The target is a bacterial RidA family protein. The site on it combines a helical surface, parts of the β-strands and the neighbouring loops, and the binder is a nanobody.

Target sequence: MNSIQRYGTTRRWSDVVVHGGVAYFVEVPADAAATPEAQFSQIFQQVEATLQSVGSRLDRLLQVMVYLPYPQDLAEFNRQWDNWIPEGHAPSRACLHAALVNPAYRVELVITAAIIER

Starting nanobody: ELQLVESGGGLVQAGGSLTVSCAASGRTFRIYIMGWSRQAPGKERELVAVIFDNGLILYADTVKGRFTISRDNAKNTLYLQMNSLKPEDTAMYYCAAKLGKLDLTEYWGQGTQVTVSG

Co-folded model of the target and the binder:
Amino acid sequence: MNSIQRYGTTRRWSDVVVHGGVAYFVEVPADAAATPEAQFSQIFQQVEATLQSVGSRLDRLLQVMVYLPYPQDLAEFNRQWDNWIPEGHAPSRACLHAALVNPAYRVELVITAAIIER
Amino acid sequence: ELQLVESGGGLVQAGGSLTVSCAASGRTFRIYIMGWSRQAPGKERELVAVIFDNGLILYADTVKGRFTISRDNAKNTLYLQMNSLKPEDTAMYYCAAKLGKLDLTEYWGQGTQVTVSG
Repeated sequence: MNSIQRYGTTRRWSDVVVHGGVAYFVEVPADAAATPEAQFSQIFQQVEATLQSVGSRLDRLLQVMVYLPYPQDLAEFNRQWDNWIPEGHAPSRACLHAALVNPAYRVELVITAAIIER
Repeated sequence: ELQLVESGGGLVQAGGSLTVSCAASGRTFRIYIMGWSRQAPGKERELVAVIFDNGLILYADTVKGRFTISRDNAKNTLYLQMNSLKPEDTAMYYCAAKLGKLDLTEYWGQGTQVTVSG
């Protein structure tokens, strides 16, 4: 079965795409006016909710691209990340500094995850 | 086009409760991410609560445990139940909607004033 499932689809993007047992999605913080610490906490909760909605789990992350516009945020992001990721199940992670389309975002995550079979 | 109309604001004594409502036009209400923001005099607008289409709910730290966001998709209505109100909760409360978490276009209501005396 080669069907592609799309969720939160607009003319320009889908929030989540599922194909071949893999979910592909992006998260941005719900509250762009919040502090970096709060934005990180929000985005991690958002990732978990999206994983659950497609039948996945945190220990099934495959690749995560981390975009942090500000170098000074890296230490706090890693502190929360290290407490969040299940030991022994870290995804393939890239972490980059890059400007984001909304300059108030302190983080954006691009994620692939394996869906739990059935 | 989505239109949002808030109601239920008013004057309440500190410690009291109030529910504000947001009526949305359109039969696609269920696909929108919905939220409440507030703006106090002389301050920037801040997110109060958001409810995502996947069921995730996030609250600002200043209202956690006191406020409850909910939606009734059959009535196209978003609610904010505010308990244990404080003078610092005094603000214009705005309903907002966006089609997807990455969409920069948001729909906003005109707001409803909540004033907490105390």

Numbering is sequential along each chain, not by an antibody scheme. At the start, the nanobody's CDR2 lies against the target's helix around Gln46, while CDR3 reaches the target's Trp13, Asp15, Glu27 and Val101. Every structure and binding effect here is computed, not measured.

## Trial 1: N54S/L102Y

Binder Asn54 only grazes the target's helix, while Leu102 rests against target Trp13, Val26 and Val28. The predicted outcome for target engagement is a loss, so the starting sequence remains the working design. No reliable pose emerges. Tyrosine may fit that hydrophobic patch poorly, but either change could be responsible.

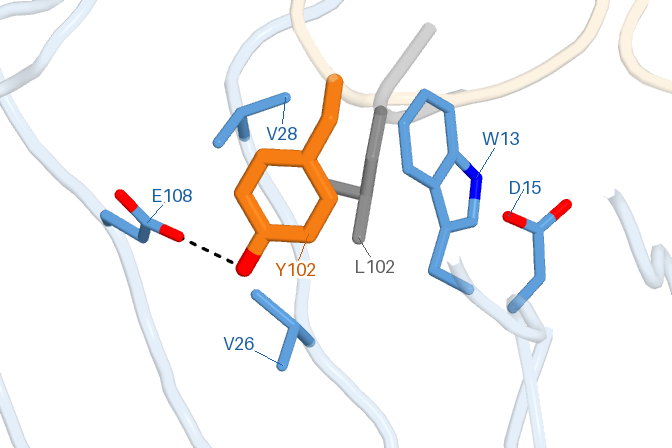
L102Y, with the old side chain gray, the new one orange, and target residues including Trp13, Val26 and Val28 blue. These views use one predicted model apiece and draw its polar contacts as dashes; only those that persist from model to model count as bonds in the text.

## Trial 2: I33R/D103S

Ile33 in CDR1 has no steady contact, and Asp103 in CDR3 leans on target Trp13. In silico, affinity improves, and both changes enter the working design. Arg33 hydrogen-bonds to the backbone of target Ala30, Ser103 still touches Trp13, and binder Lys101 gains a hydrogen bond to target Thr50. Arginine's reach or the smaller, neutral serine could each help.

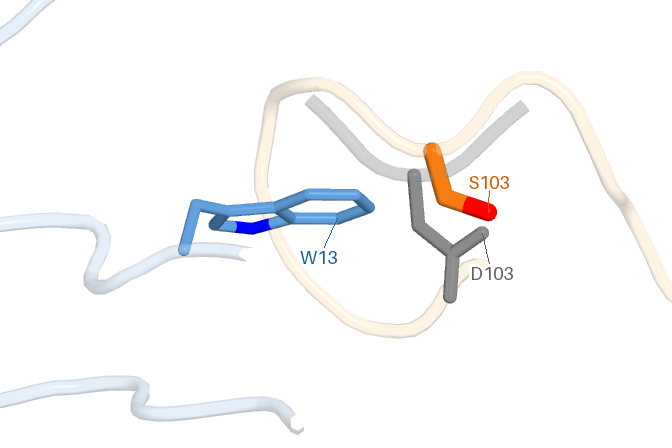
D103S beside target Trp13.

## Trial 3: R33T/S103D

This swaps the arginine bonded to target Ala30 for threonine and restores aspartate beside target Trp13. The way I read the prediction, it is a loss for binding. The variant cannot be placed confidently. Threonine may be too short to reach Ala30, though the returning charge could also matter.

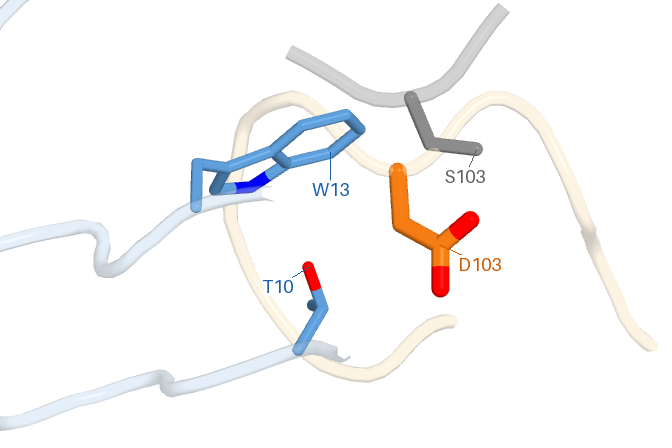
S103D near target Thr10 and Trp13.

## Trial 4: K101Y

Lys101 in CDR3 forms a salt bridge with target Glu27 and hydrogen bonds with target Asp15 and Thr50. The variant is expected to bind far less tightly than the working design. It has no dependable pose, plausibly because a neutral ring cannot replace a positive charge between two acids.

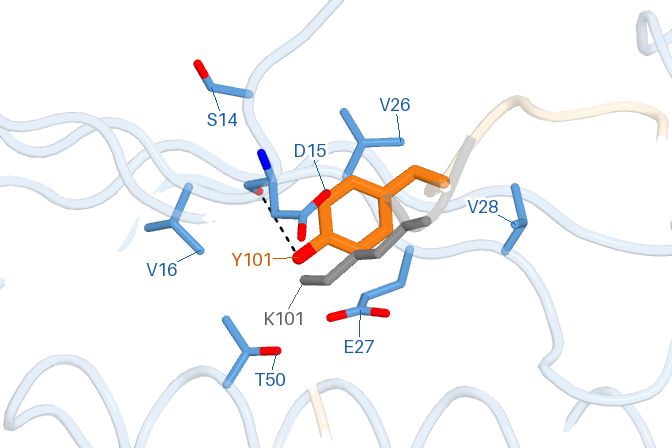
K101Y among target Asp15, Val26, Glu27 and Thr50.

## Trial 5: D53S

Asp53 in CDR2 sits close to another negative charge, target Asp15. The computed outcome is essentially no change, and Asp53 stays. Serine makes no lasting contact, and any relief from charge repulsion appears to bring no net benefit.

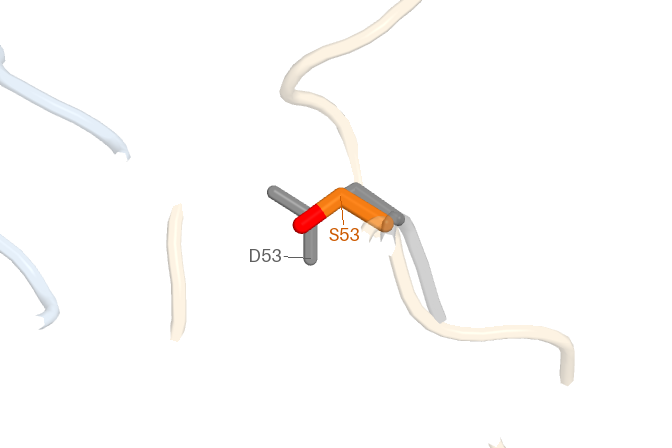
D53S, with no target residue near enough to draw.

## Trial 6: K98R

Lys98 in CDR3 hydrogen-bonds to target Tyr105. Modelled affinity improves over the working design, so K98R is carried forward. Arginine keeps that bond, while binder Leu99 loses contact with target Thr10 and binder Lys101 with target Thr50. The broader guanidinium group may offer better bonding geometry, but the contacts alone don't explain the gain.

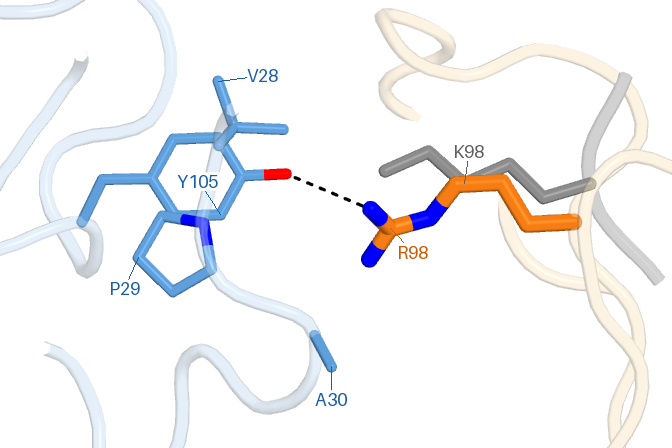
K98R with target Val28, Pro29, Ala30 and Tyr105.

## Trial 7: R30S/I57T

Binder Arg30 brushes target Gly8 and Thr9, and binder Ile57 has no stable partner on the target. As I see it, the pair is a large predicted loss. Neither new residue holds a contact, although others appear, including binder Leu58 against target Gln46. The cost might lie in loop shape, and I can't assign it to either change.

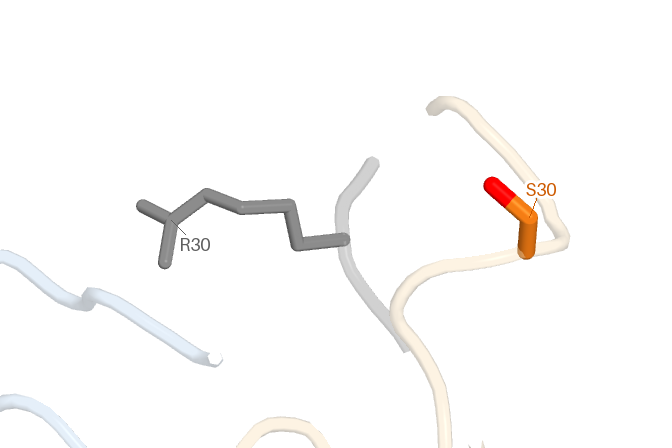
R30S, with the old binder overlaid on the new pose and no target residue close enough to show.

## Trial 8: D53S

Binder Asp53, still near target Asp15, again becomes serine, now with Arg98 present. The variant is predicted to bind much less tightly than the working design. Ser53 just skims target Gly8, and CDR3 adds contacts with target Thr10 and Asn102, none of which explains the drop. The same change was neutral before K98R, so its effect may depend on the surrounding sequence.

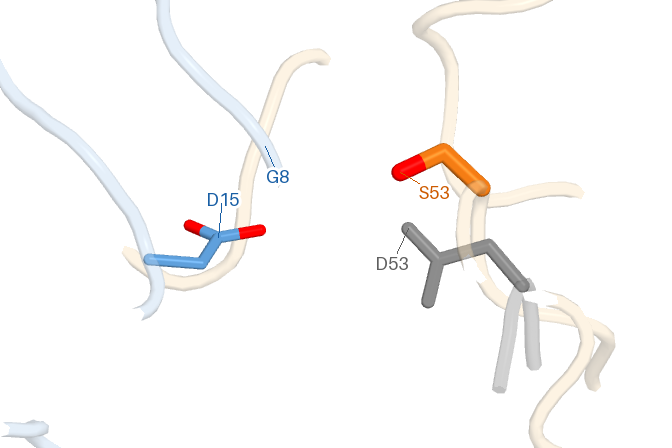
D53S near target Gly8 and Asp15.

## Trial 9: L104K/E106D

In CDR3, Leu104 sits against target Val101, while Glu106 makes no regular contact. The modelled outcome for engagement is a heavy loss. Lys104 still touches Val101, but binder Lys101 trades its bond to the backbone of target Val26 for one to Thr50. A charge probably suits the valine less than leucine does, though E106D may contribute.

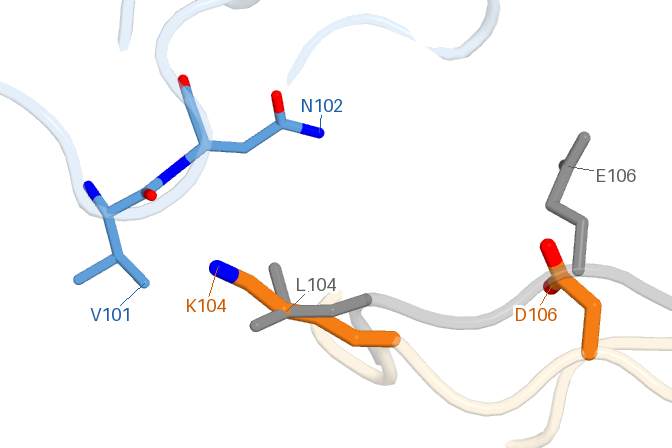
L104K/E106D with target Val101 and Asn102.

## Trial 10: K101V

Binder Lys101 lies against target Asp15, pairs with Glu27 and bonds to the Val26 backbone. In silico, affinity declines sharply with valine here. No convincing pose is found, and a short hydrocarbon presumably lacks both the reach and the charge for this spot.

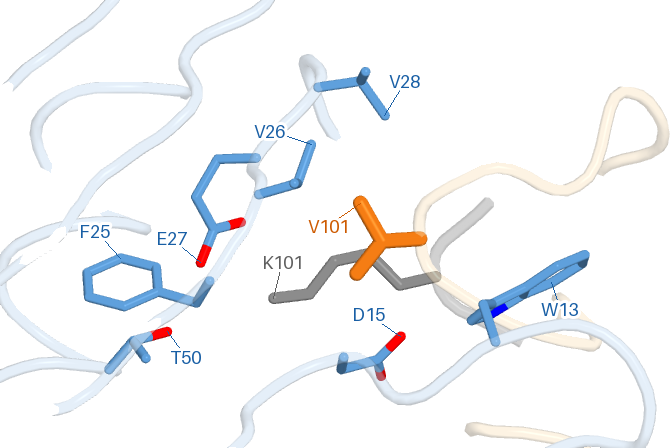
K101V amid target Asp15, Phe25, Val26 and Glu27.

## Trial 11: D53K

This reverses the charge of binder Asp53, next to target Asp15. I read the computed result as a major loss for binding. Lys53 does form a salt bridge with Asp15, so an attractive contact is no guarantee. Since serine also fares badly in this background, aspartate may be supporting the binder's own loops.

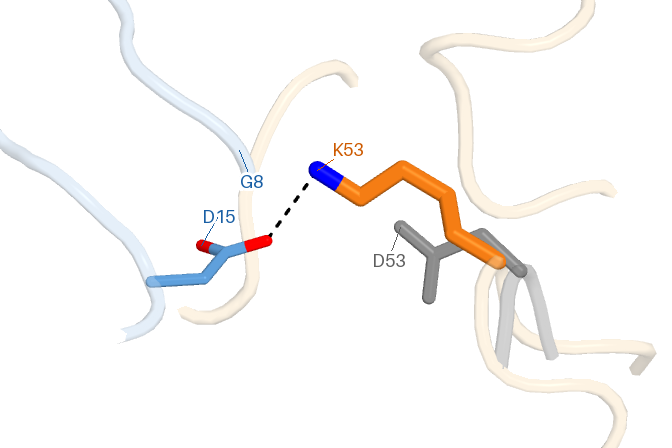
D53K beside target Gly8 and Asp15.

## Trial 12: R33Y

Binder Arg33 donates a hydrogen bond to the backbone of target Ala30. By prediction, the variant should bind about as well as the working design, which keeps arginine. Tyrosine preserves the bond and rests on Ala30, and binder Arg98 also bonds to that backbone. A positive charge therefore seems dispensable at position 33.

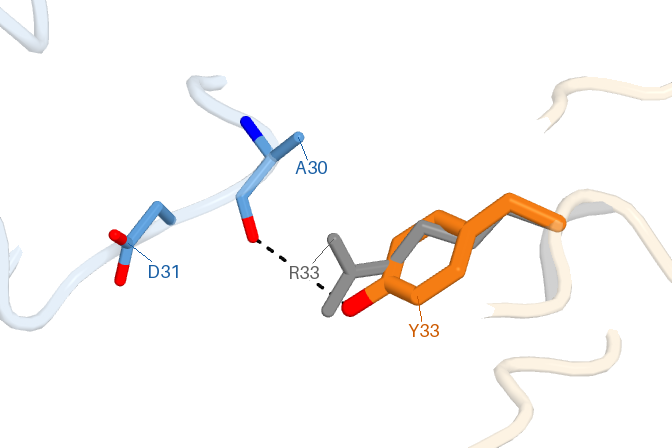
R33Y next to target Ala30 and Asp31.

## Trial 13: K101N

Asparagine replaces the binder lysine that engages target Asp15, Val26 and Glu27. The predicted outcome is a large loss. There is no trustworthy pose to inspect, but polarity alone appears insufficient without lysine's length and charge.

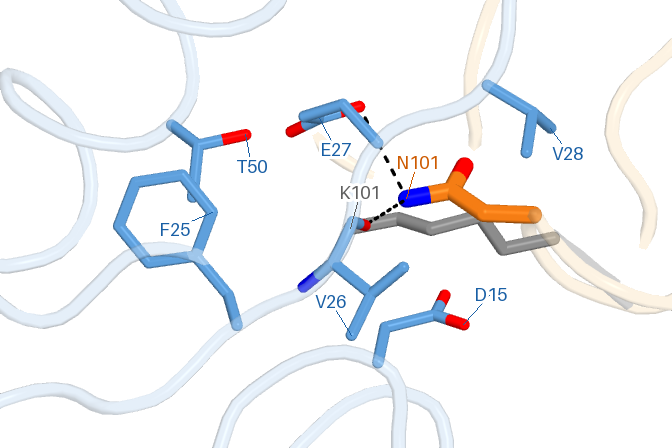
K101N with target Asp15, Val26, Glu27 and Thr50.

## Trial 14: R33S

Serine takes the place of the binder arginine that reaches target Ala30. Computed affinity falls far below that of the working design. The complex has no well-defined pose. Serine can donate a hydrogen bond, but probably cannot span the gap that arginine and tyrosine both cross.

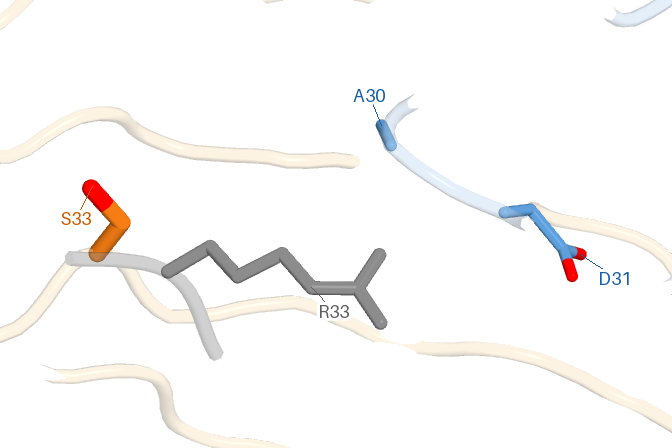
R33S near target Ala30 and Asp31.

## Trial 15: K101L

Binder Lys101, the salt-bridge partner of target Glu27, becomes leucine. To my eye, the prediction is a severe loss for binding. Again no pose is credible. With tyrosine, valine and asparagine faring likewise, the simplest inference is that this acidic spot favors a long, positive side chain.

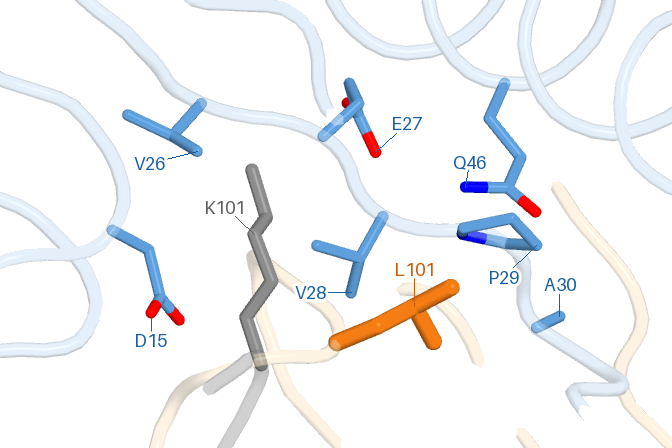
K101L among target Asp15, Val26, Glu27 and Gln46.

## Trial 16: R33Y/L104Y

Binder Arg33 bonds to target Ala30, and binder Leu104 contacts target Val101. The variant is expected to bind less tightly than the working design. Tyr33 repeats its earlier contacts, and Tyr104 touches target Val101 and Asn102. Because R33Y alone is neutral, suspicion falls on L104Y, whose ring may be too bulky or polar here.

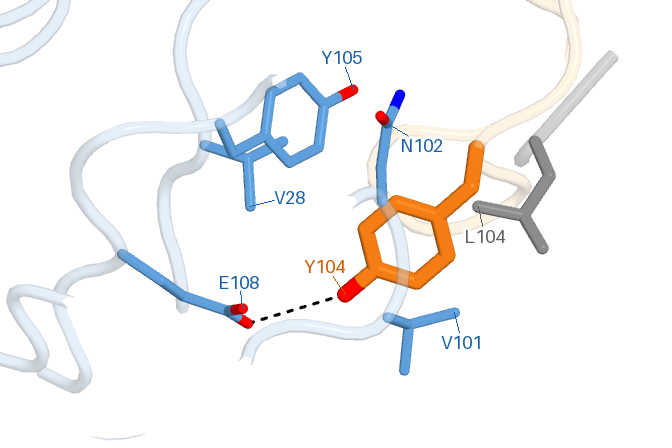
L104Y with target Val101, Asn102 and Tyr105.

## Trial 17: F29S

Phe29 in CDR1 has no consistent contact with the target. In silico, affinity improves, and F29S joins the working design. Serine makes no steady contact either, so the interface offers no explanation. Removing the ring might let CDR1 settle differently.

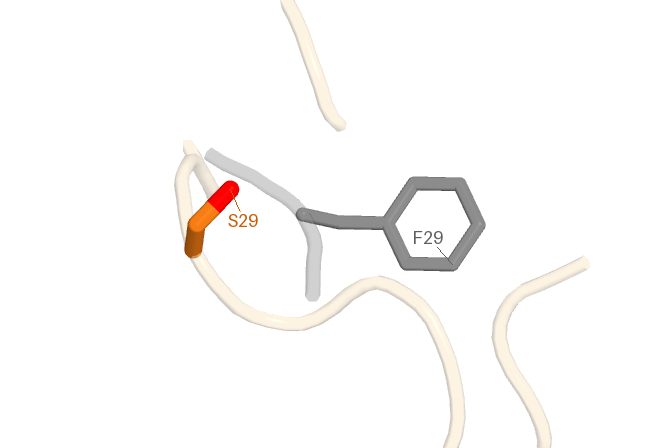
F29S, with no target residue within drawing range.

## Trial 18: S103I

Binder Ser103 lies against target Trp13. The way I see it, S103I is a predicted loss, and serine stays. Isoleucine still meets Trp13, but binder Arg98 loses its bond to target Tyr105 and binder Leu104 leaves target Val101. The branched side chain may be displacing CDR3.

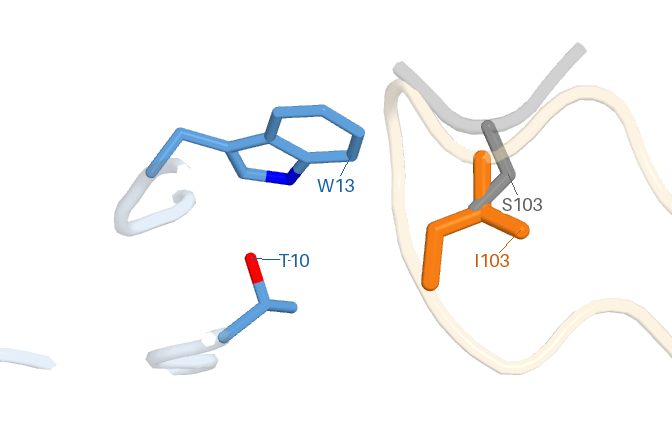
S103I beside target Thr10 and Trp13.

## What the predictions favor

The best design overall is F29S/I33R/K98R/D103S, from trial 17. It is predicted to bind far better than the start, with moderate confidence in its modelled interface.

Final nanobody: ELQLVESGGGLVQAGGSLTVSCAASGRTSRIYRMGWSRQAPGKERELVAVIFDNGLILYADTVKGRFTISRDNAKNTLYLQMNSLKPEDTAMYYCAARLGKLSLTEYWGQGTQVTVSG

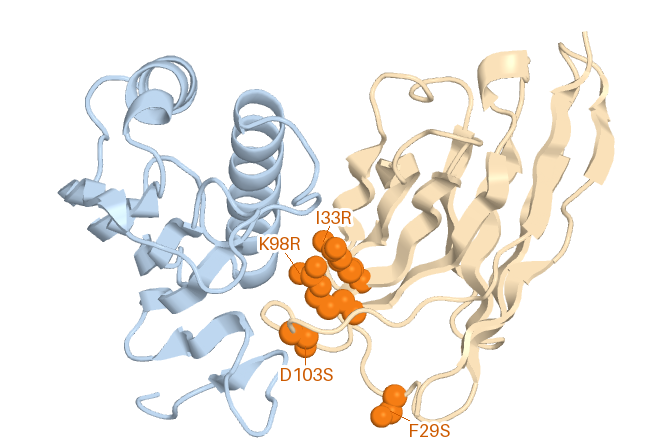
The final complex, with the target pale blue, the binder pale orange and the side chains that differ from the start as orange spheres.

The clearest preference is for lysine at binder position 101, against target Asp15 and Glu27. Around it, the predictions favor Arg98 bonded to target Tyr105, a small Ser103 by target Trp13, and leucines at 102 and 104 on the target's hydrophobic patches, though those leucines were only changed in paired trials. Binder position 33 does best with a long hydrogen-bond donor, arginine or tyrosine, that reaches the backbone of target Ala30. Serine is preferred to phenylalanine at 29.

Binder Phe52, Leu56 and Leu58 cover the target's helix, and framework Leu47 meets target Asp31, but none of these was varied. On the binder, the predictions argue against neutral residues at 101, short ones at 33, extra bulk at 103 and probably lysine or tyrosine at 104. They also favor keeping Asp53, however tempting its apparent charge clash is to fix.